The target is an ATPase from Sulfolobus islandicus; the sequence shown may be only one domain of it.

Target: MSYYGNLRSLGYTHHRAQDEVTKIARTIILSEFSSLSEIQQVIIKALSIMKQSRWRDLKKVSEGFLRRDIKDWTFNHALKQLINERIILKENEKYSLIDPLYSIVQ

Starting binder, an 86-residue minibinder: MLSDDQKEEVRAGLRELMRVAGPDLRGILEELLRQVDDGTLDEESVRRAMRQVLAYEDANPDDDGSDVGREVLALLAFIIRLLSSS

The structures here are computed, and whether a change raises, lowers or preserves binding was likewise judged by computation, not measured.

## Variant 1: R51→Q

R51 sits on the binder's helix 3, where it makes only slight contact with the target's I49. The replacement exchanges a long, charged side chain for a shorter, neutral one that can still form hydrogen bonds.

The R51→Q variant shows a large gain in predicted affinity and becomes the parent. Q51 now hydrogen-bonds through its side chain to the backbone of target I49. That new bond probably contributes, though it seems a modest explanation for so large a change.

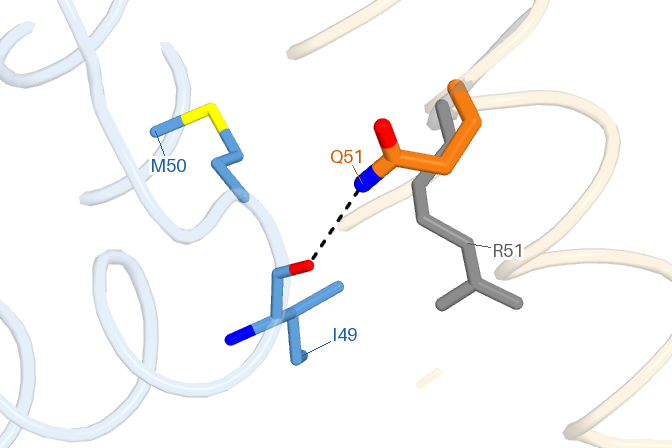
Close-up of R51→Q beside target residues I49 and M50, with the old side chain in gray, the new one in orange and the target in blue. Dashes in these pictures mark polar contacts in a single prediction; the text goes by what most predictions agree on, which may be fewer bonds.

## Variant 2: R47→Y and L73→N

R47, on helix 3, lies against target I49 and hydrogen-bonds to target Q106. L73, on helix 4, packs against the target's D57 and V61. One replacement brings in an aromatic ring, the other a polar amide.

With both in place, the binder is predicted to bind the target far more loosely, so neither is kept. The model doesn't settle on a trustworthy arrangement, so the new contacts can't be read. A likely factor is the polar asparagine, a poor match for target V61, but the pair was not separated.

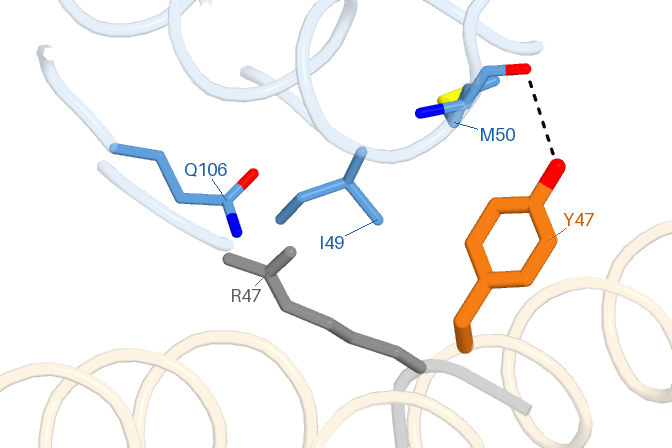
Close-up of R47→Y with target residues I49, M50 and Q106.

## Variant 3: L54→V and R81→W

L54, on helix 3, packs against target M50. R81, near the end of helix 4, hydrogen-bonds through its side chain to the backbone of target F65 and L66 and also rests on F65. Valine trims the first side chain; tryptophan replaces a charged group with a large aromatic one.

Benchmarked against the parent, this variant is predicted to rank far lower for binding, and the parent stands. Its interface is not modelled reliably enough to describe. Tryptophan cannot reproduce arginine's charge or its several hydrogen bonds, which may explain part of the loss.

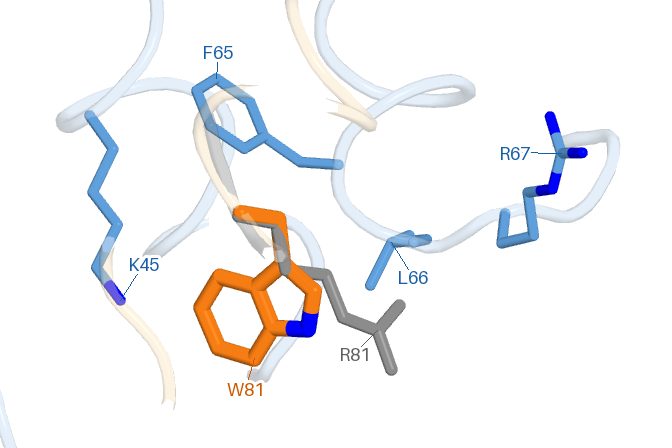
Close-up of R81→W, the variant laid onto the earlier design's pose, with target residues K45, F65, L66 and R67.

## Variant 4: F78→W

F78, on helix 4, packs against target R67, the same arginine that the binder's E9 engages in a salt bridge from helix 1. The replacement keeps an aromatic side chain but makes it larger.

The F78→W variant comes out at rough parity in predicted affinity, and F78 stays in the parent. W78 still covers target R67, although the salt bridge from E9 is gone. One aromatic standing in for another probably accounts for the small net effect.

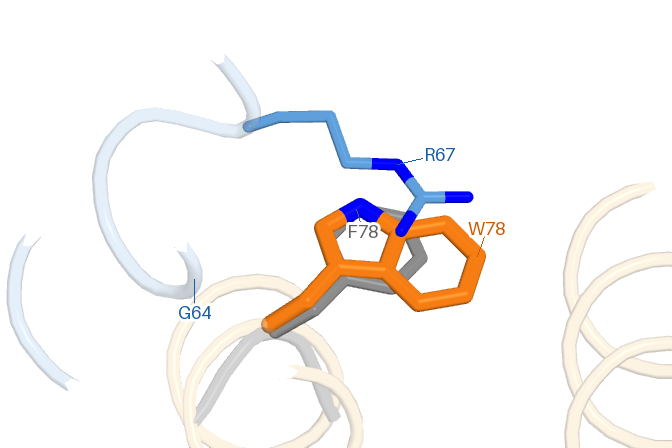
Close-up of F78→W with target residues G64 and R67.

## Variant 5: Q51→E and R70→Q

Q51 holds the hydrogen bond to the backbone of target I49. R70, on helix 4, lies across the target's R56, D57 and K60, with its positive charge uncomfortably near that of R56. Here Q51 gains a negative charge and R70 loses its positive one.

With these two replacements, the binder is predicted to bind the target about as before, and neither is carried forward. E51 has no lasting contact with the target, while Q70 still packs on R56 and K60. Relief from the like charges at R56 may offset the lost hydrogen bond, but the two effects cannot be told apart.

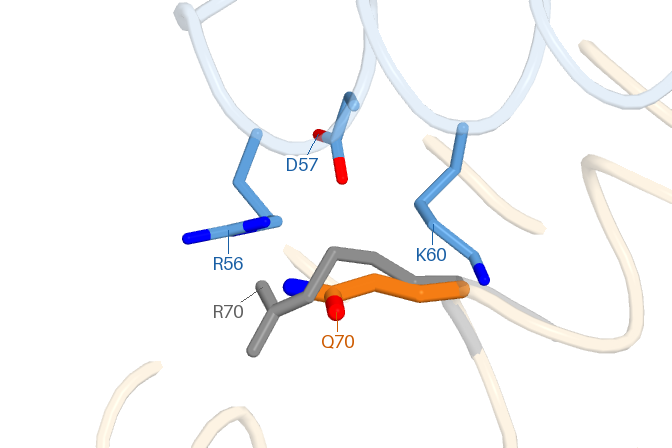
Close-up of R70→Q with target residues R56, D57 and K60.

## Variant 6: E9→R and A74→V

E9 forms the salt bridge with target R67. A74, a small residue on helix 4, packs against target K60. The replacements reverse the charge at one position and add bulk at the other.

Against the parent, this variant is predicted to rank lower for binding, and it is set aside. R9 finds no stable partner, V74 meets target G64 instead of K60, and the whole binder shifts. R47 now bonds to the backbone of target I49 but sits near the like-charged K51, and the Q51 bond disappears. Placing arginine opposite target R67 is a likely contributor.

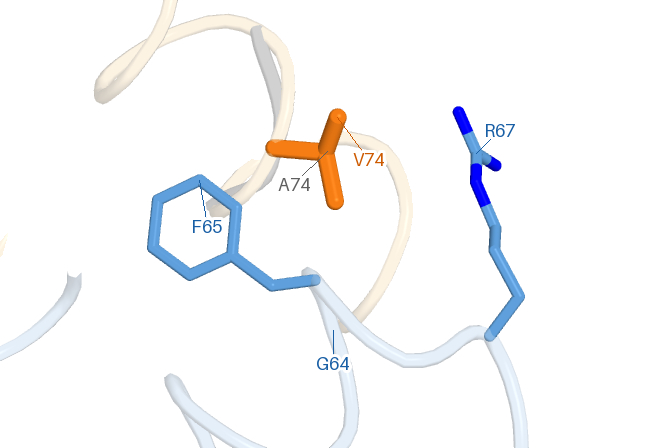
Close-up of A74→V, the old binder laid onto the new pose, with target residues G64, F65 and R67.

## Variant 7: E9→I and R70→K

The same E9 salt bridge is at stake, this time with a greasy, uncharged isoleucine. R70 again packs on target R56, D57 and K60, and lysine would preserve its positive charge.

The E9→I, R70→K variant shows a large loss in predicted affinity, leaving the parent unchanged. No dependable interface emerges from the model. Isoleucine cannot pair with target R67, and lysine still brings positive charge towards target R56; either could contribute.

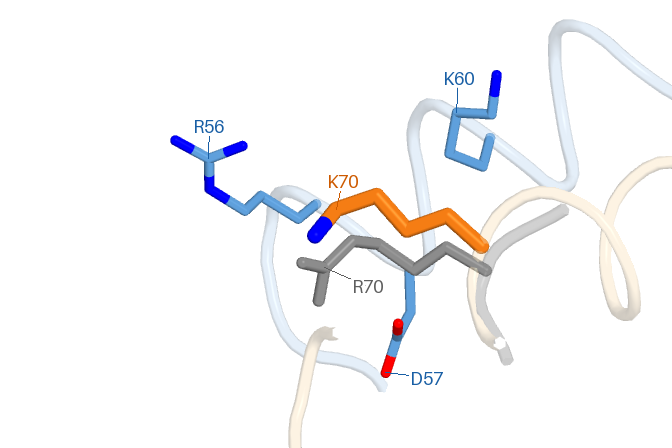
Close-up of R70→K, the variant laid onto the earlier design's pose, with target residues R56, D57 and K60.

## Variant 8: E71→D and S84→E

E71, on helix 4, forms a salt bridge with target K60. S84, close to the binder's end, has no lasting contact. Aspartate keeps the first acid but shortens it, while glutamate introduces a new negative charge at the second position.

Once this variant is adopted, as it now is, the binder is predicted to bind the target more tightly. D71 retains the salt bridge with K60, and E84 forms another with target K45. The added charge pair is the likelier source of the gain, though the replacements were not tested apart.

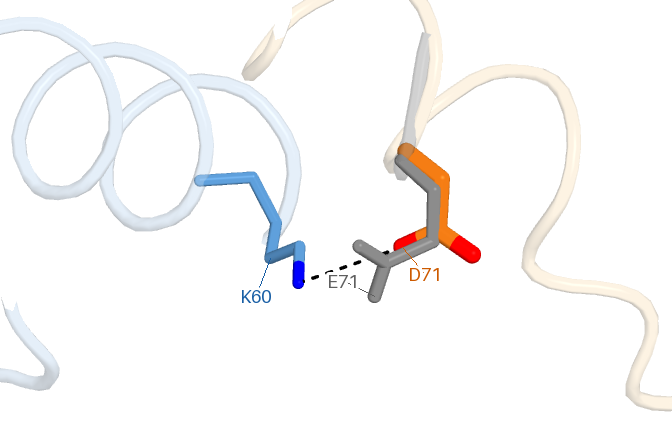
Close-up of E71→D with target residue K60.

## Variant 9: R70→Y and F78→Y

R70 still spans target R56, D57 and K60, and F78 still lies on target R67. Both become tyrosine, so one position exchanges charge for an aromatic ring and the other adds a hydroxyl to the ring it had.

Benchmarked against the parent, the double variant is predicted to rank higher for binding, and it takes over as parent. Y70 keeps all three contacts, and Y78 stays on R67. Elsewhere, L54 also reaches target D57, and the binder's D67 forms a salt bridge with target R56. An aromatic ring beside R56, without a competing positive charge, plausibly helps.

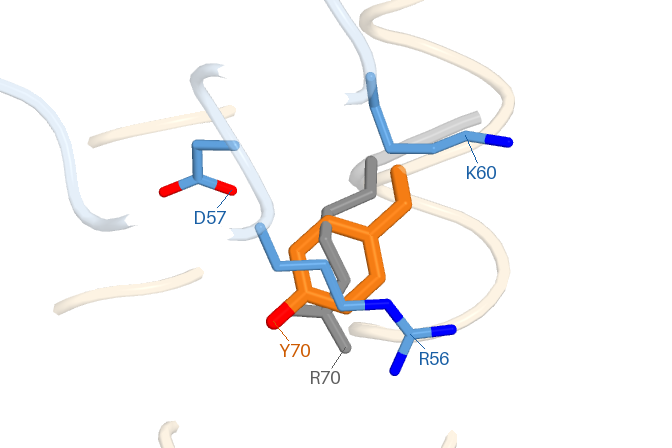
Close-up of R70→Y with target residues R56, D57 and K60.

## Variant 10: E9→Y and E57→M

E9 retains its salt bridge with target R67. E57, on helix 3, sits near target D57, a pairing of like charges. Both acids are replaced by uncharged side chains.

The E9→Y, E57→M variant gives a loss in predicted affinity, and the parent stays. Y9 hydrogen-bonds to R67 and packs on it, M57 only grazes D57, and A74 loses its contact with target K60. Losing the charge pair at R67 may outweigh what tyrosine offers there.

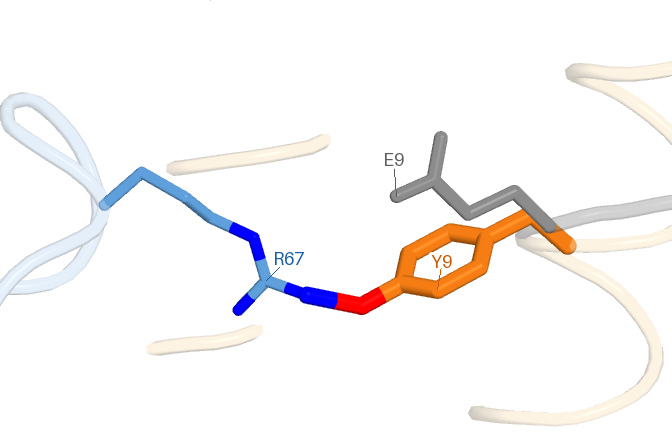
Close-up of E9→Y with target residue R67.

## Variant 11: L54→I and I80→V

L54 now packs on target M50 and D57, and I80, on helix 4, packs on target F65. Both replacements are conservative: one greasy side chain for another, slightly smaller at position 80.

With both made, the binder is predicted to bind the target far more loosely, so they are dropped. Yet I54 and V80 keep the same contacts, and the binder's M50 even gains one with target I49. The contacts do not explain the result.

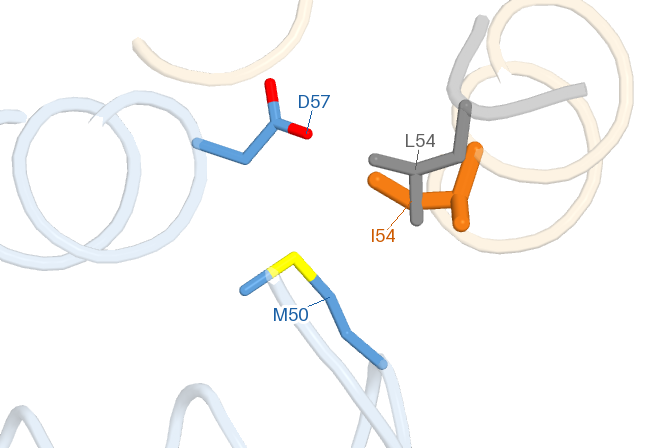
Close-up of L54→I with target residues M50 and D57.

## Variant 12: L54→N and R81→W

L54 keeps its packing on target M50 and D57, and R81 its backbone hydrogen bonds to F65 and L66. Asparagine puts a polar group in the first position; tryptophan returns at the second.

Against the parent, this variant is predicted to rank far lower for binding and goes no further. The modelled interface is too uncertain to interpret. Both the polar group facing target M50 and the loss of arginine's hydrogen bonding are plausible causes.

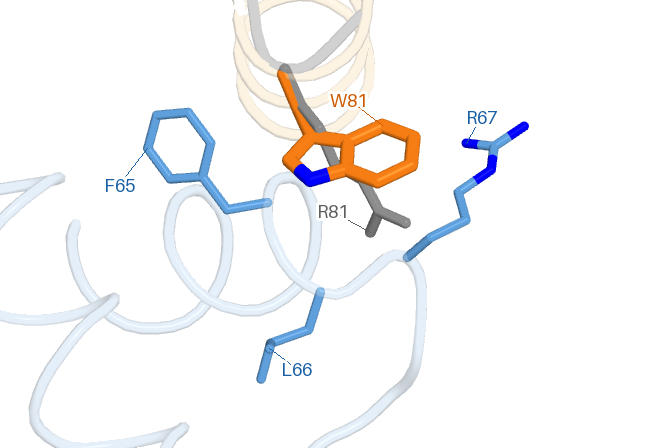
Close-up of R81→W, the variant laid onto the earlier design's pose, with target residues F65, L66 and R67.

## Variant 13: D58→R and Y70→D

D58, on helix 3, forms a salt bridge with target R54. Y70 packs on target R56, D57 and K60. The first replacement reverses a charge; the second turns an aromatic residue into an acid.

The D58→R, Y70→D variant shows a large loss in predicted affinity, and the parent holds. R58 finds no partner. D70 pairs with R56 and still touches K60, but sits near the like-charged D57. The binder's D64 and the backbone of its G65 pick up target R54 and R56, while D71 and A74 let go of K60. Mismatched charge at both positions is a reasonable suspect.

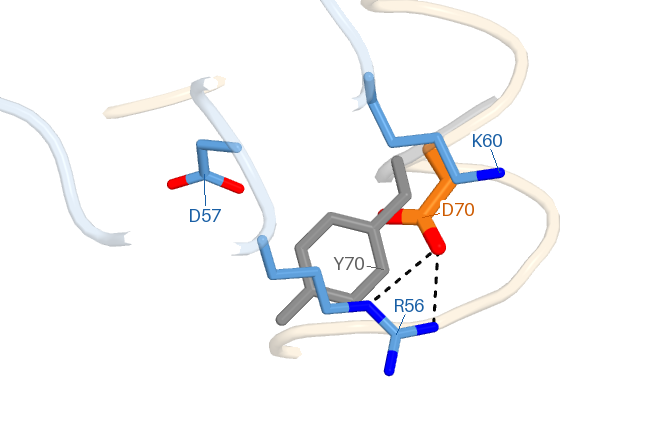
Close-up of Y70→D with target residues R56, D57 and K60.

## Variant 14: R81→E

R81 is changed alone here, from positive to negative. In the parent it rests on target F65 and hydrogen-bonds to the backbone of F65 and L66.

With this replacement, the binder is predicted to bind the target far more loosely, and R81 is retained. No trustworthy set of new contacts can be described. Glutamate has no hydrogen to donate to backbone carbonyls at neutral pH, which probably matters.

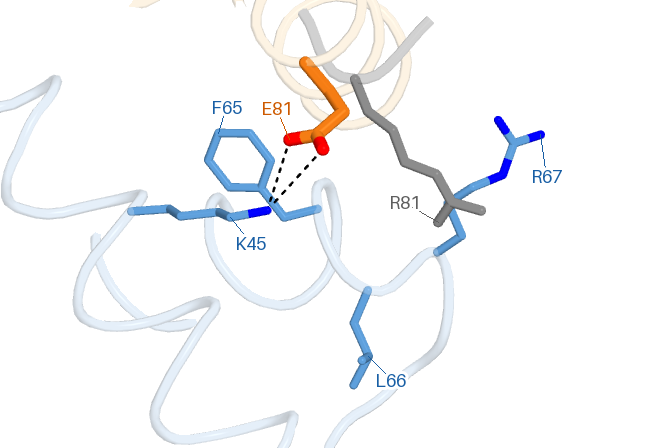
Close-up of R81→E with target residues K45, F65, L66 and R67.

## Variant 15: E57→R and L73→H

E57 lies near the like-charged target D57, and L73 packs on target D57 and V61. Arginine offers D57 an opposite charge, while histidine makes the neighbouring position more polar.

Benchmarked against the parent, the variant is predicted to rank far lower for binding, so both changes are discarded. R57 does form a salt bridge with D57, and H73 bonds to D57 while still touching V61. However, L54 loses D57 and A74 loses K60. A polar ring against V61 may be costly, but the two replacements remain entangled.

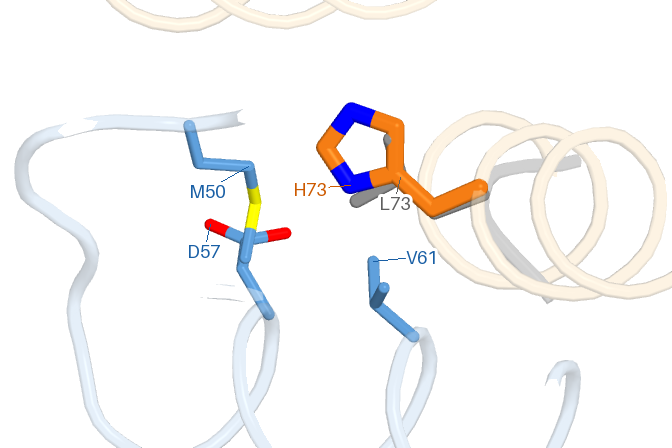
Close-up of L73→H with target residues M50, D57 and V61.

## Variant 16: E57→Q and D67→E

E57 again faces target D57, and the binder's D67, on helix 4, forms its salt bridge with target R56. Glutamine removes a charge; glutamate keeps one on a longer side chain.

The E57→Q, D67→E variant sits at about parity in predicted affinity, and the parent is kept. Q57 makes only glancing contact with D57, E67 preserves the salt bridge, and D58 gains one with target K94. Keeping an acid opposite R56 fits the small effect.

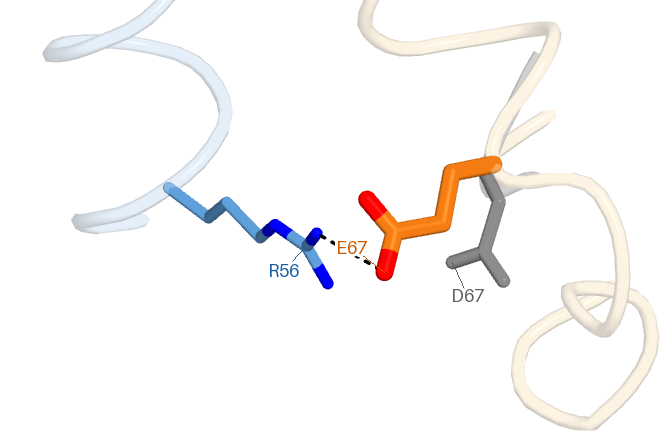
Close-up of D67→E with target residue R56.

## Variant 17: D67→T and E84→R

D67 pairs with target R56, and E84 with target K45. Both acids go, one to a neutral residue and the other to a positive one.

With these replacements, the binder is predicted to bind the target far more loosely, and both acids stay. T67 has no stable contact, while R84 turns to target Q106, bonding to it and packing on it. Losing two salt bridges is the likeliest reason.

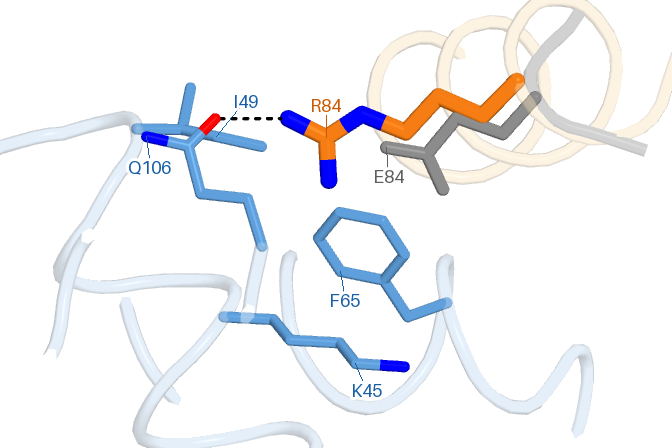
Close-up of E84→R with target residues K45, I49, F65 and Q106.

## Variant 18: E57→N and Y78→E

E57 remains near target D57, and Y78 packs on target R67. Asparagine removes the charge at the first position; glutamate replaces the ring at the second.

Against the parent, the variant is predicted to rank about equally for binding, and it is not adopted. N57 hydrogen-bonds to D57, E78 moves onto target G64, Q51 bonds to the backbone of target M50, and D58 pairs with K94 while nearing D57. These gains and losses may roughly cancel.

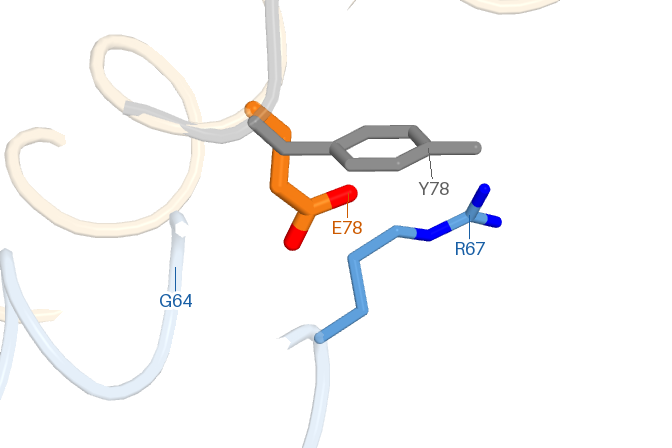
Close-up of Y78→E with target residues G64 and R67.

## Variant 19: R47→A

R47 packs on target I49. Alanine strips the side chain back to a methyl group.

The R47→A variant lands near parity in predicted affinity, and the parent remains as it was. A47 scarcely meets I49, while Q51 gains a bond to the backbone of target M50. The arginine's packing therefore seems to add little.

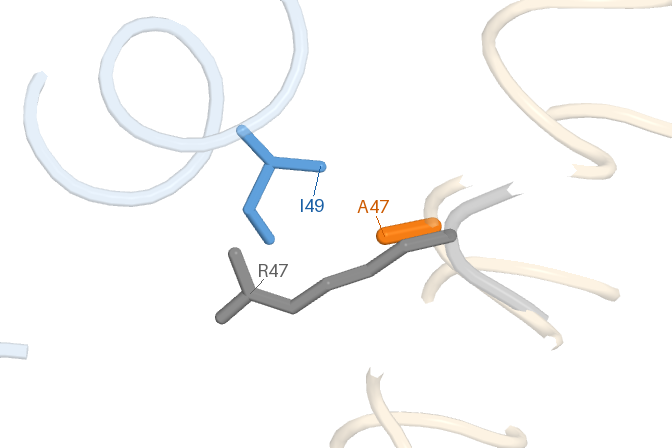
Close-up of R47→A with target residue I49.

## The final design

The best design overall is the parent set by variant 9. It differs from the start by R51→Q, R70→Y, E71→D, F78→Y and S84→E, and its predicted binding is far stronger.

Final binder: MLSDDQKEEVRAGLRELMRVAGPDLRGILEELLRQVDDGTLDEESVRRAMQQVLAYEDANPDDDGSDVGYDVLALLAYIIRLLESS

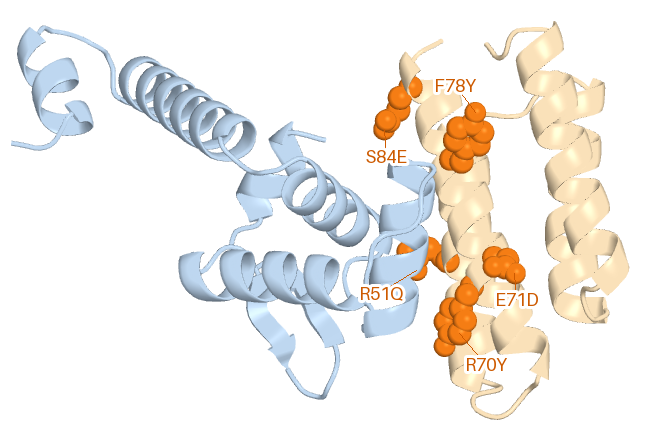
The whole final complex, target pale blue and binder pale orange, with the side chains that differ from the start as orange spheres.

## What this target wants from a binder

The predictions favor a binder whose helices 3 and 4 carry most of the interface, with greasy side chains at its center and acids facing the target's basic residues. The clearest single requirement is arginine at position 81, reaching the backbone of target F65 and L66: glutamate alone is very costly there, and both variants with tryptophan also fail.

Leucine is favored at 54 and 73, and isoleucine at 80. Polar replacements at 54 and 73 appear only in heavily losing pairs, as do the milder changes at 54 and 80, so the share of each is unsettled. Position 70 suits tyrosine over target R56, D57 and K60, though its gain came alongside F78→Y.

Acids look valuable at 9, 67, 71 and 84, opposite target R67, R56, K60 and K45. Every replacement of E9 came in a losing pair, and D67 tolerates glutamate but perhaps not threonine. At 51, glutamine is a large improvement over arginine.

Positions 47, 57 and 78 are more forgiving: alanine at 47 costs little, and 78 accepts several side chains. What to avoid is positive charge facing the target's arginines and lysines, polar groups against M50 or V61, and any loss of R81.